Scientist: The binder covers a patch of deazaflavin-dependent nitroreductase from Actinomycetes, made up of an exposed strand edge, a neighbouring helix and the start of the chain.

The target sequence is MAYLRIDGKLIVIGSFAGADVNPAWVHNLRANPAAHVEIGTESFDVIARELPPAERDAAFPKITAAAPGFGDYQAKTTRVIPLFELQPTN

The starting binder is SAITVDENGNLLYTQMIEYESKFGPAAALFEIDLNTGEVVRKIILNYDKDKNYYISREEFREMLRKGFKEDEVPASEEQIEKYIDKIVDRFFQ

Backbone model:
């Protein structure tokens, strides 16, 4: 699993290295999207939104530009690695 | 790689722990500054506000210790135990 800030959004990546299966937490995050984030001294509740295919495809080049090894993970598998945006609850 | 360098040149180690919760399998991500020993980020997925964790402190410590070993973190066993202490305190707080 990796974490990046992309275009001001907090993105969690459902990588499992180059494996052909999603990690167990991905399945459960889809069913229960509640998450909690602490960064420095700040903490807040968020909801995980899985990016639809068009948004995921648009974000992927930005992720591989920031973390080149991630492109290698995707190349090793036919599974589409899911992306989740963590959205603060207001 | 589990180890990255931030904009200030600090070495950051990231480890993810999967565990059981009231809502089924959950995960916690911790990012540690290897120079200071401080936990700089914590992300809890499948969050349970009531903190019903079906994992003991000892079980959590053993999973962390295994992760530090598998990721070959460049630190002494004593330093690794100090990092684990910080993570455990932040998770079970």
């Amino acid at each position: 699993m990796a974490y990046l800030r992309i275009d001001g959004k907090l993105i969690v990546i459902g990588s499992f290295a180059g494996a052909d299966v999603n990690p167990a937490w991905v399945h459960n995050l889809r069913a229960n999207p509640a998450a909690h984030v602490e960064i420095g001294t700040e903490s807040f509740d968020v909801i995980a939104r899985e990016l639809p295919p068009a948004e995921r495809d648009a974000a992927f080049p930005k992720i591989t530009a920031a973390a080149p090894g991630f492109g290698d993970y995707q190349a090793k598998t036919t599974r589409v690695i899911p992306l989740f945006e963590l959205q603060p609850t207001n | 790689s589990a180890i990255t360098v931030d904009e200030n040149g600090n070495l950051l180690y990231t480890q993810m722990i999967e565990y059981e919760s009231k809502f089924g399998p959950a995960a916690a991500l911790f990012e540690i500054d290897l120079n200071t020993g401080e936990v700089v980020r914590k992300i809890i997925l499948n969050y349970d506000k009531d903190k019903n964790y079906y994992i003991s402190r000892e079980e959590f410590r053993e999973m962390l210790r295994k992760g530090f070993k598998e990721d070959e973190v460049p630190a002494s066993e004593e330093q690794i135990e100090k990092y684990i202490d910080k993570i455990v305190d932040r998770f079970f707080q």

How do they meet?

Colleague: The binder's fourth strand pairs with the target's A34 to G40 stretch, while its sheet covers target W25 and Y3. The structures here, and every verdict on stronger, weaker or unchanged binding, come from computation rather than measurement. Each round mutates the template, the best design so far, and is compared with it.

Scientist: Round one makes E18G and L45R in the binder. What do the original residues touch?

Colleague: Both rest against target W25. The design ranks far lower, with no reliable pose. Glycine removes a side chain and arginine brings charge to a greasy surface, so either could spoil the cover over that tryptophan.

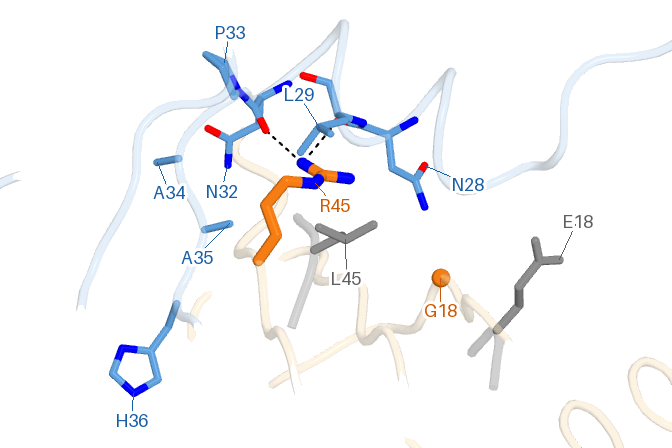
L45R and E18G near target N28, L29 and A34, with old side chains gray, new ones orange and target residues blue. The close-ups each come from a single predicted structure, whose polar contacts are dashed; the text follows the consensus of the predictions, so the two can differ.

Scientist: What about K42P with Y47F?

Colleague: Binder K42 holds target E38 by backbone hydrogen bonding and a salt bridge. Binder Y47 bonds to target A34's backbone and lies against A35 and H36. Predicted binding weakens greatly, and no dependable pose emerges. Proline lacks an amide hydrogen and probably disrupts strand pairing, though the missing tyrosine hydroxyl may also matter.

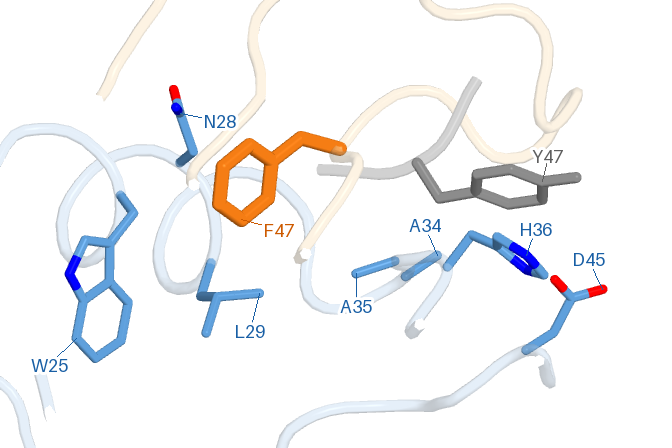
Y47F beside target A34, A35 and H36.

Scientist: And F23L with Y47A?

Colleague: Binder F23 only grazes target N32, while Y47 covers target A35 and H36. This ranks lower, and its placement is uncertain. Losing the tyrosine ring seems the likelier cause, since F23 has little contact to lose.

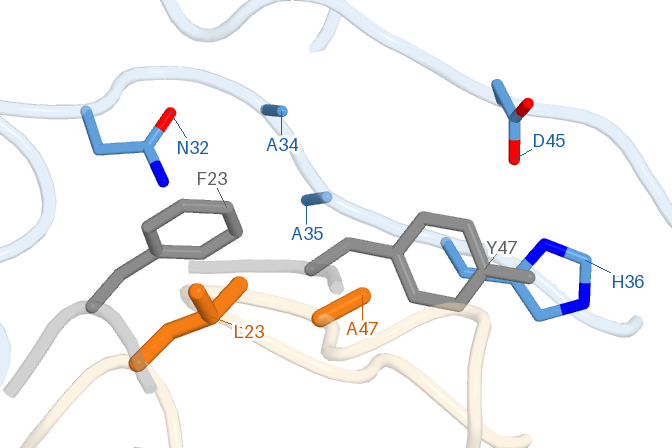
Y47A and F23L with target N32, A35 and H36.

Scientist: Round four brings L29I and Y54L.

Colleague: Binder L29 touches target M1, and Y54 has no lasting contact. The pair is predicted to strengthen binding and becomes the template. I29 reaches target A2, Y3 and V12, and binder N46 gains contact with target L29. The branched isoleucine suits a strand and may fit this nonpolar patch better, but Y54L could contribute indirectly.

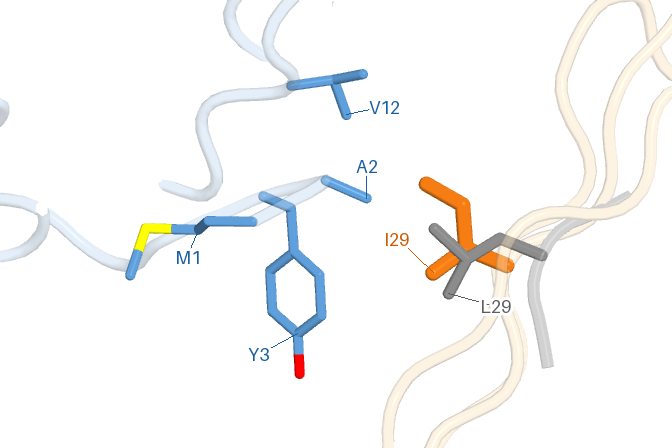
L29I among target M1, A2, Y3 and V12.

Scientist: How do S1Q and F23N fare?

Colleague: Binder S1 brushes target M1, and F23 now brushes target N28. The ranking holds about level, so the template stays. Q1 just reaches target Y73, and N23 finds no steady partner, suggesting that neither position bears much load.

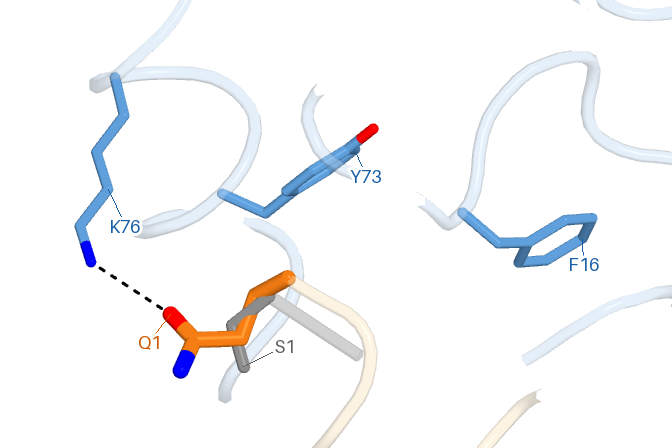
S1Q near target F16, Y73 and K76, with the old binder laid onto the new pose.

Scientist: Suppose F23N comes with I87M instead?

Colleague: F23 has that same glancing contact, and binder I87, in a helix, has no steady one. Predicted binding is essentially unchanged, and neither mutation is kept. N23 makes a backbone hydrogen bond with target N28, apparently to little effect, while M87 stays out of contact.

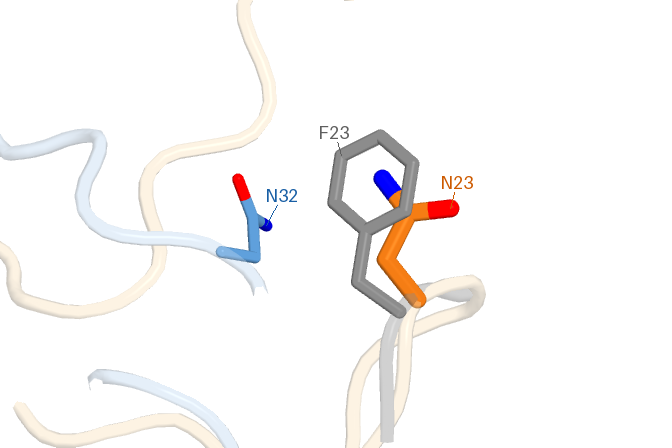
F23N near target N32.

Scientist: Round seven pairs F23N with R41A.

Colleague: Besides F23's light touch, binder R41 hydrogen-bonds to target Y3, leans on Y3 and I39, and sits near target R5. The design ranks far higher, and both mutations join the template. A41 still touches target Y3, N23 bonds to target N28, and binder N46 now bonds to the backbone of target W25 and L29. Since F23N made little difference in its other pairings, R41A probably drives the gain, perhaps by removing bulk and a positive charge beside R5.

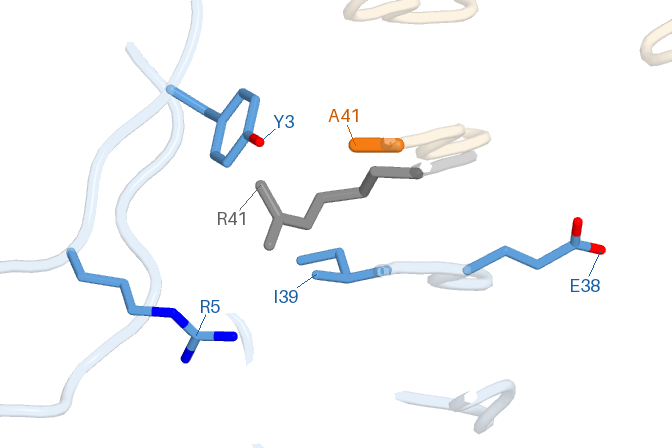
R41A with target Y3, R5, E38 and I39.

Scientist: What happens with I44Y and Y47S?

Colleague: Binder I44 pairs with target H36 through the backbone, and Y47 lies on target A35 and H36. This is predicted to weaken binding sharply. Both backbone links survive and Y44 adds contact with H36, but S47 loses the ring's packing. Strand pairing alone appears insufficient.

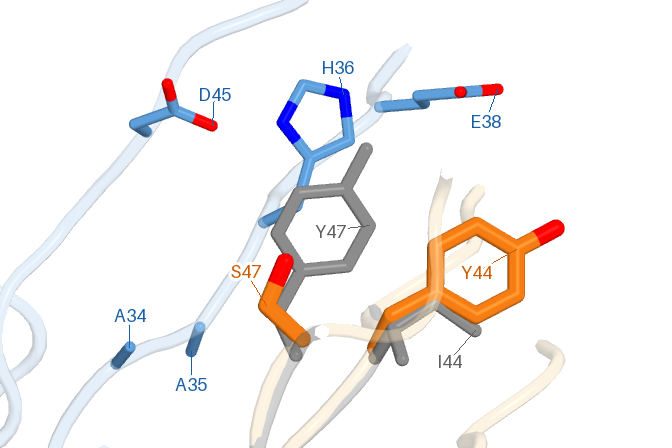
Y47S and I44Y along target A34, A35, H36 and E38.

Scientist: Next come A2R and I43Y.

Colleague: Binder A2 skims target M1, and I43 nestles against target Y3 and V37. The result ranks much lower. The binder shifts, with R2 reaching target F16 and A17, Y43 adding target L86, and E18 losing a hydrogen bond to target W25. Either larger side chain could be pushing it out of place.

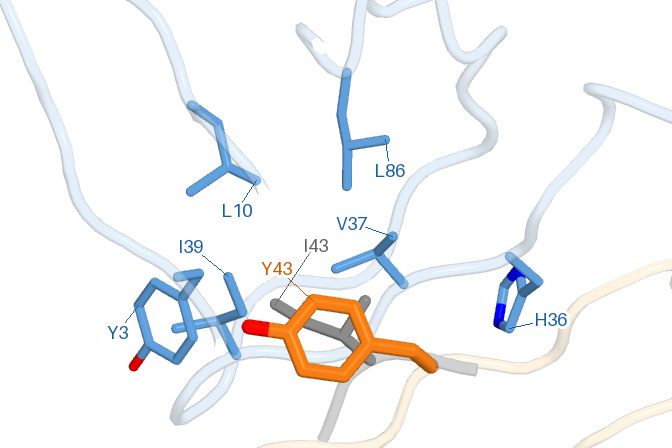
I43Y among target Y3, V37, I39 and L86.

Scientist: And A27F with Y47W?

Colleague: Binder A27 sits against target W25, and Y47 against target A35 and H36. Predicted binding falls steeply. F27 adds target N28 and W47 adds packing on target A34, but binder E18 loses hold of W25. The phenylalanine may crowd that site, or the tryptophan may fit poorly at 47.

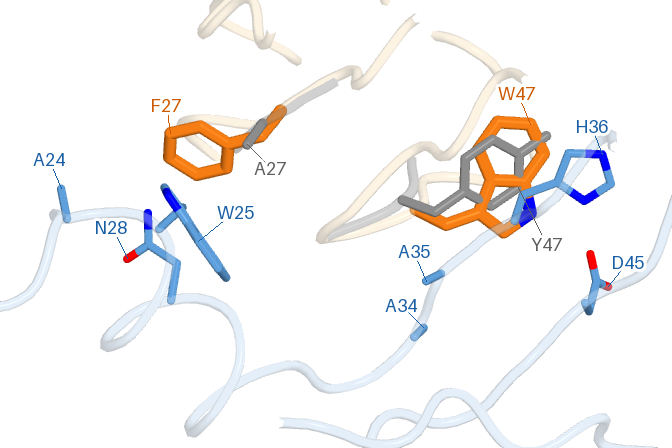
Y47W and A27F with target W25, N28, A35 and H36.

Scientist: Round eleven combines A27K and K42P.

Colleague: Those replace the binder's small contact with target W25 and its salt bridge to target E38. The design ranks far lower and has no trustworthy pose. Proline is again a suspect for breaking the strand pairing, though a charged lysine against W25 could hurt too.

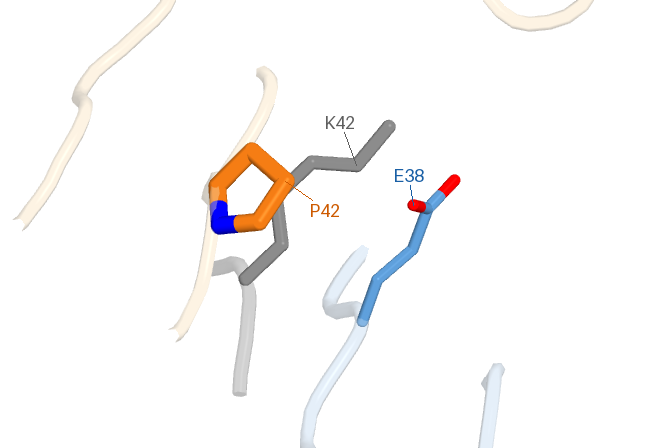
K42P opposite target E38.

Scientist: What do V40W and A41Y do?

Colleague: Binder V40 bonds backbone to backbone with target G40, and A41 touches target Y3. They are predicted to weaken binding greatly. The pose moves, W40 has no stable contact, and Y41 merely grazes target G40. This end of the strand may lack room for large rings.

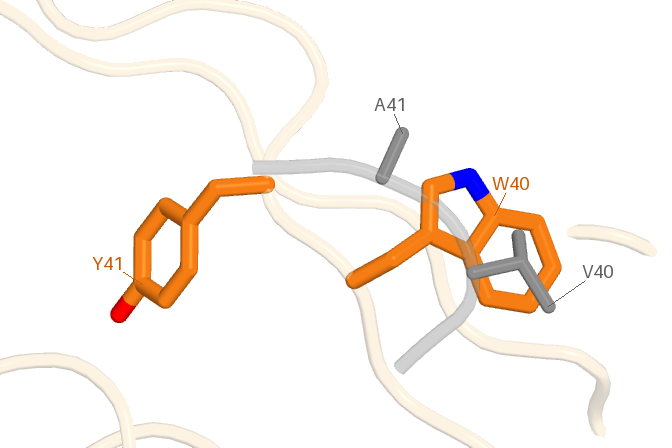
A41Y and V40W, with the old binder laid onto the new pose and no target residue near enough to draw.

Scientist: How about M16A and N46E?

Colleague: Binder M16 spans target A2 and W25. Binder N46 bonds to the backbone of target W25, L29 and A34, and nestles against N28 and L29. The pair ranks much lower. A16 scarcely reaches A2, and E46 keeps only the A34 link. Unlike asparagine, glutamate cannot donate side-chain hydrogen bonds to backbone carbonyls, which may compound the lost methionine packing.

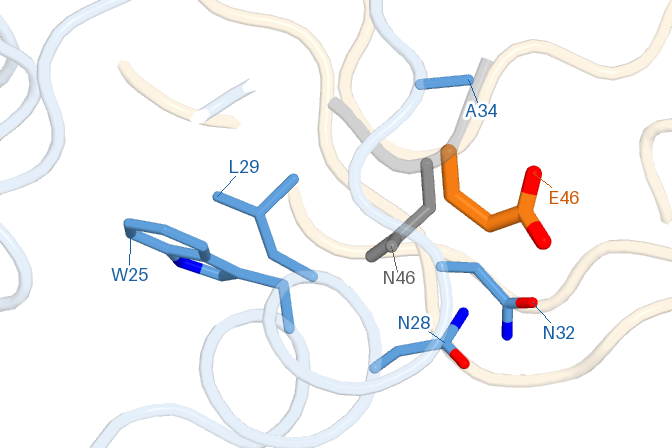
N46E near target W25, N28, L29 and A34.

Scientist: Round fourteen has I43F and L45Y.

Colleague: Binder I43 contacts target Y3 and V37, and L45 contacts target V12 and W25. A large drop in binding is predicted. The binder slides, putting F43 against target V12, W25, A35 and L86, and Y45 against target N28 and L29. The rings find partners, but apparently at the cost of the fit that aliphatic side chains allow.

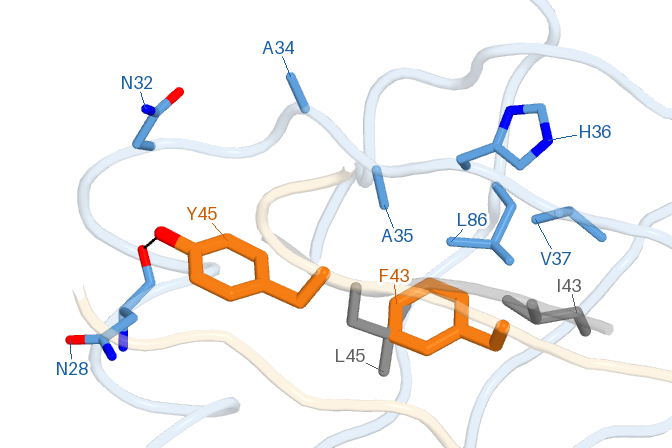
I43F and L45Y with target N28, A35, V37 and L86.

Scientist: And T14L with Y47H?

Colleague: Binder T14 touches target Y3, and Y47 covers target A35 and H36. This ranks lower. L14 adds target A2, H47 keeps the tyrosine's partners, and binder S1 loses a backbone bond to target M1. These contacts don't clearly explain the drop.

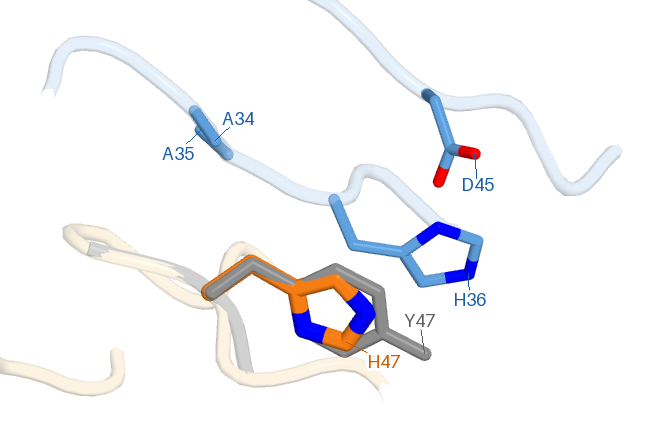
Y47H beside target A34, A35 and H36.

Scientist: What follows from I29V and A41W?

Colleague: Binder I29 meets target A2, Y3 and V12, and A41 also meets Y3. Predicted binding is far weaker. In a displaced pose, W41 occupies target A2, Y3 and I39, while V29 only brushes target W25. That is consistent with crowding at 41, although shortening 29 may contribute.

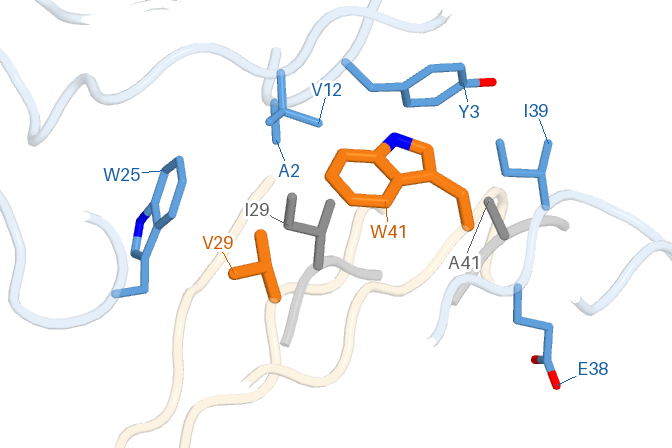
A41W and I29V around target A2, Y3, V12 and I39.

Scientist: Round seventeen makes I43K and N46Y.

Colleague: Binder I43 lies on target Y3 and V37, while N46 ties into the target helix's backbone. The design ranks far lower, with no convincing placement. Lysine would bring charge into a nonpolar site, and tyrosine would replace a compact amide, so either could be responsible.

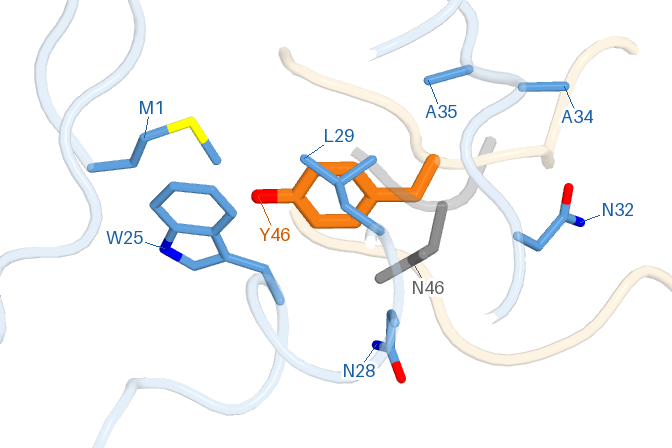
N46Y near target W25, N28, L29 and N32.

Scientist: What about A2E and E18D?

Colleague: Binder A2 lightly touches target M1, and E18 both packs against and hydrogen-bonds to target W25. The ranking is about even, so the template stands. E2 rests on M1 and bonds to its backbone, while the shorter D18 just grazes target P23 and W25. Gain and loss may cancel, or both contacts may be minor.

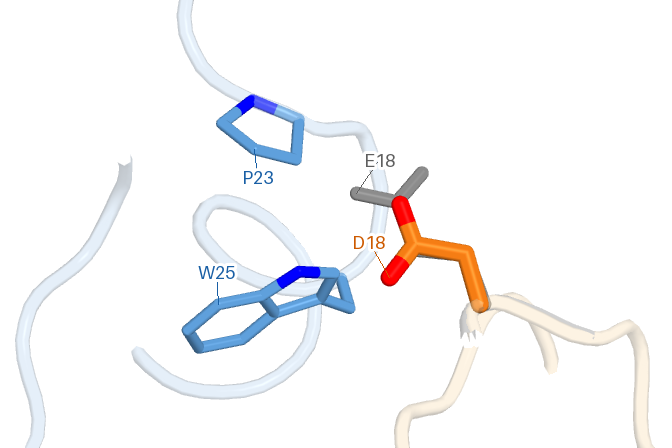
E18D beside target P23 and W25.

Scientist: And V40A with K42Y?

Colleague: Binder V40 pairs with target G40, and K42 pairs with target E38 and forms the salt bridge. This is predicted to weaken binding. Both backbone links persist, and Y42 still lies against E38, but the charge pairing is gone. That is a plausible cause, though alanine also favors strands less than valine does.

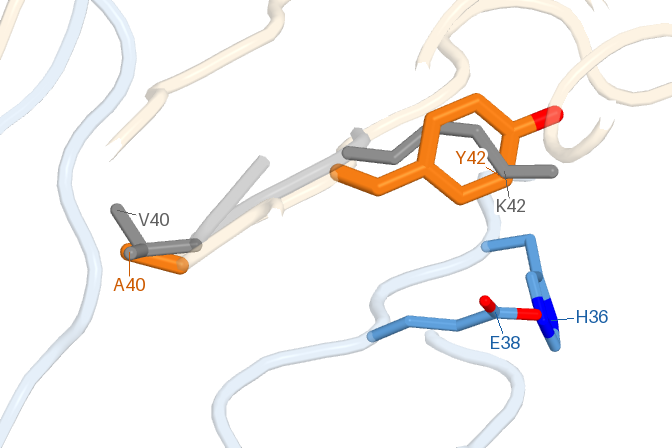
K42Y and V40A with target H36 and E38.

Scientist: Which design stands highest overall?

Colleague: The template from round seven, carrying F23N, L29I, R41A and Y54L. It ranks far above the start, and its interface is predicted with confidence.

Its sequence is SAITVDENGNLLYTQMIEYESKNGPAAAIFEIDLNTGEVVAKIILNYDKDKNYLISREEFREMLRKGFKEDEVPASEEQIEKYIDKIVDRFFQ

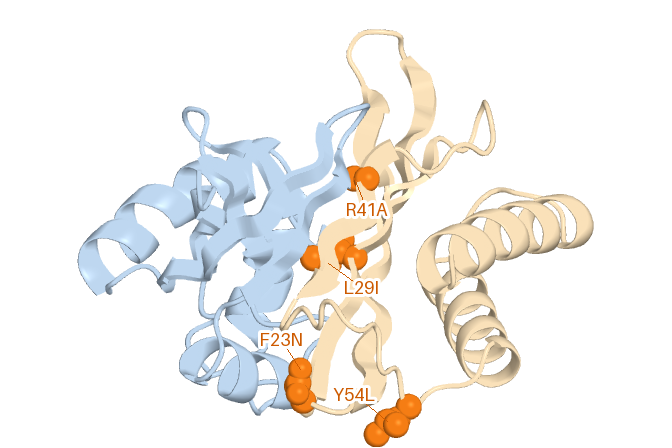
The whole final complex, with the target pale blue, the binder pale orange and side chains that differ from the start as orange spheres.

Scientist: So what does this target want from a binder?

Colleague: The predictions favor a strand in which binder positions 40, 42, 44, 46 and 47 pair with the target's A34 to G40 edge. They favor lysine at binder 42 opposite target E38, asparagine at 46 for the target helix's backbone, and tyrosine at 47 over target A35 and H36. The nonpolar surface around target Y3, V12, W25 and V37 suits binder M16, I29, I43 and L45, with small alanines at 27 and 41. Binder positions 1 and 23 look more tolerant.

Mutations came in pairs, so these individual preferences remain inferences. The predictions argue against proline in the pairing strand, arginine at binder 41 near target R5, charge at 27, 43 or 45, and large rings at 27, 40, 41, 43, 45 or 46, even where they add contacts.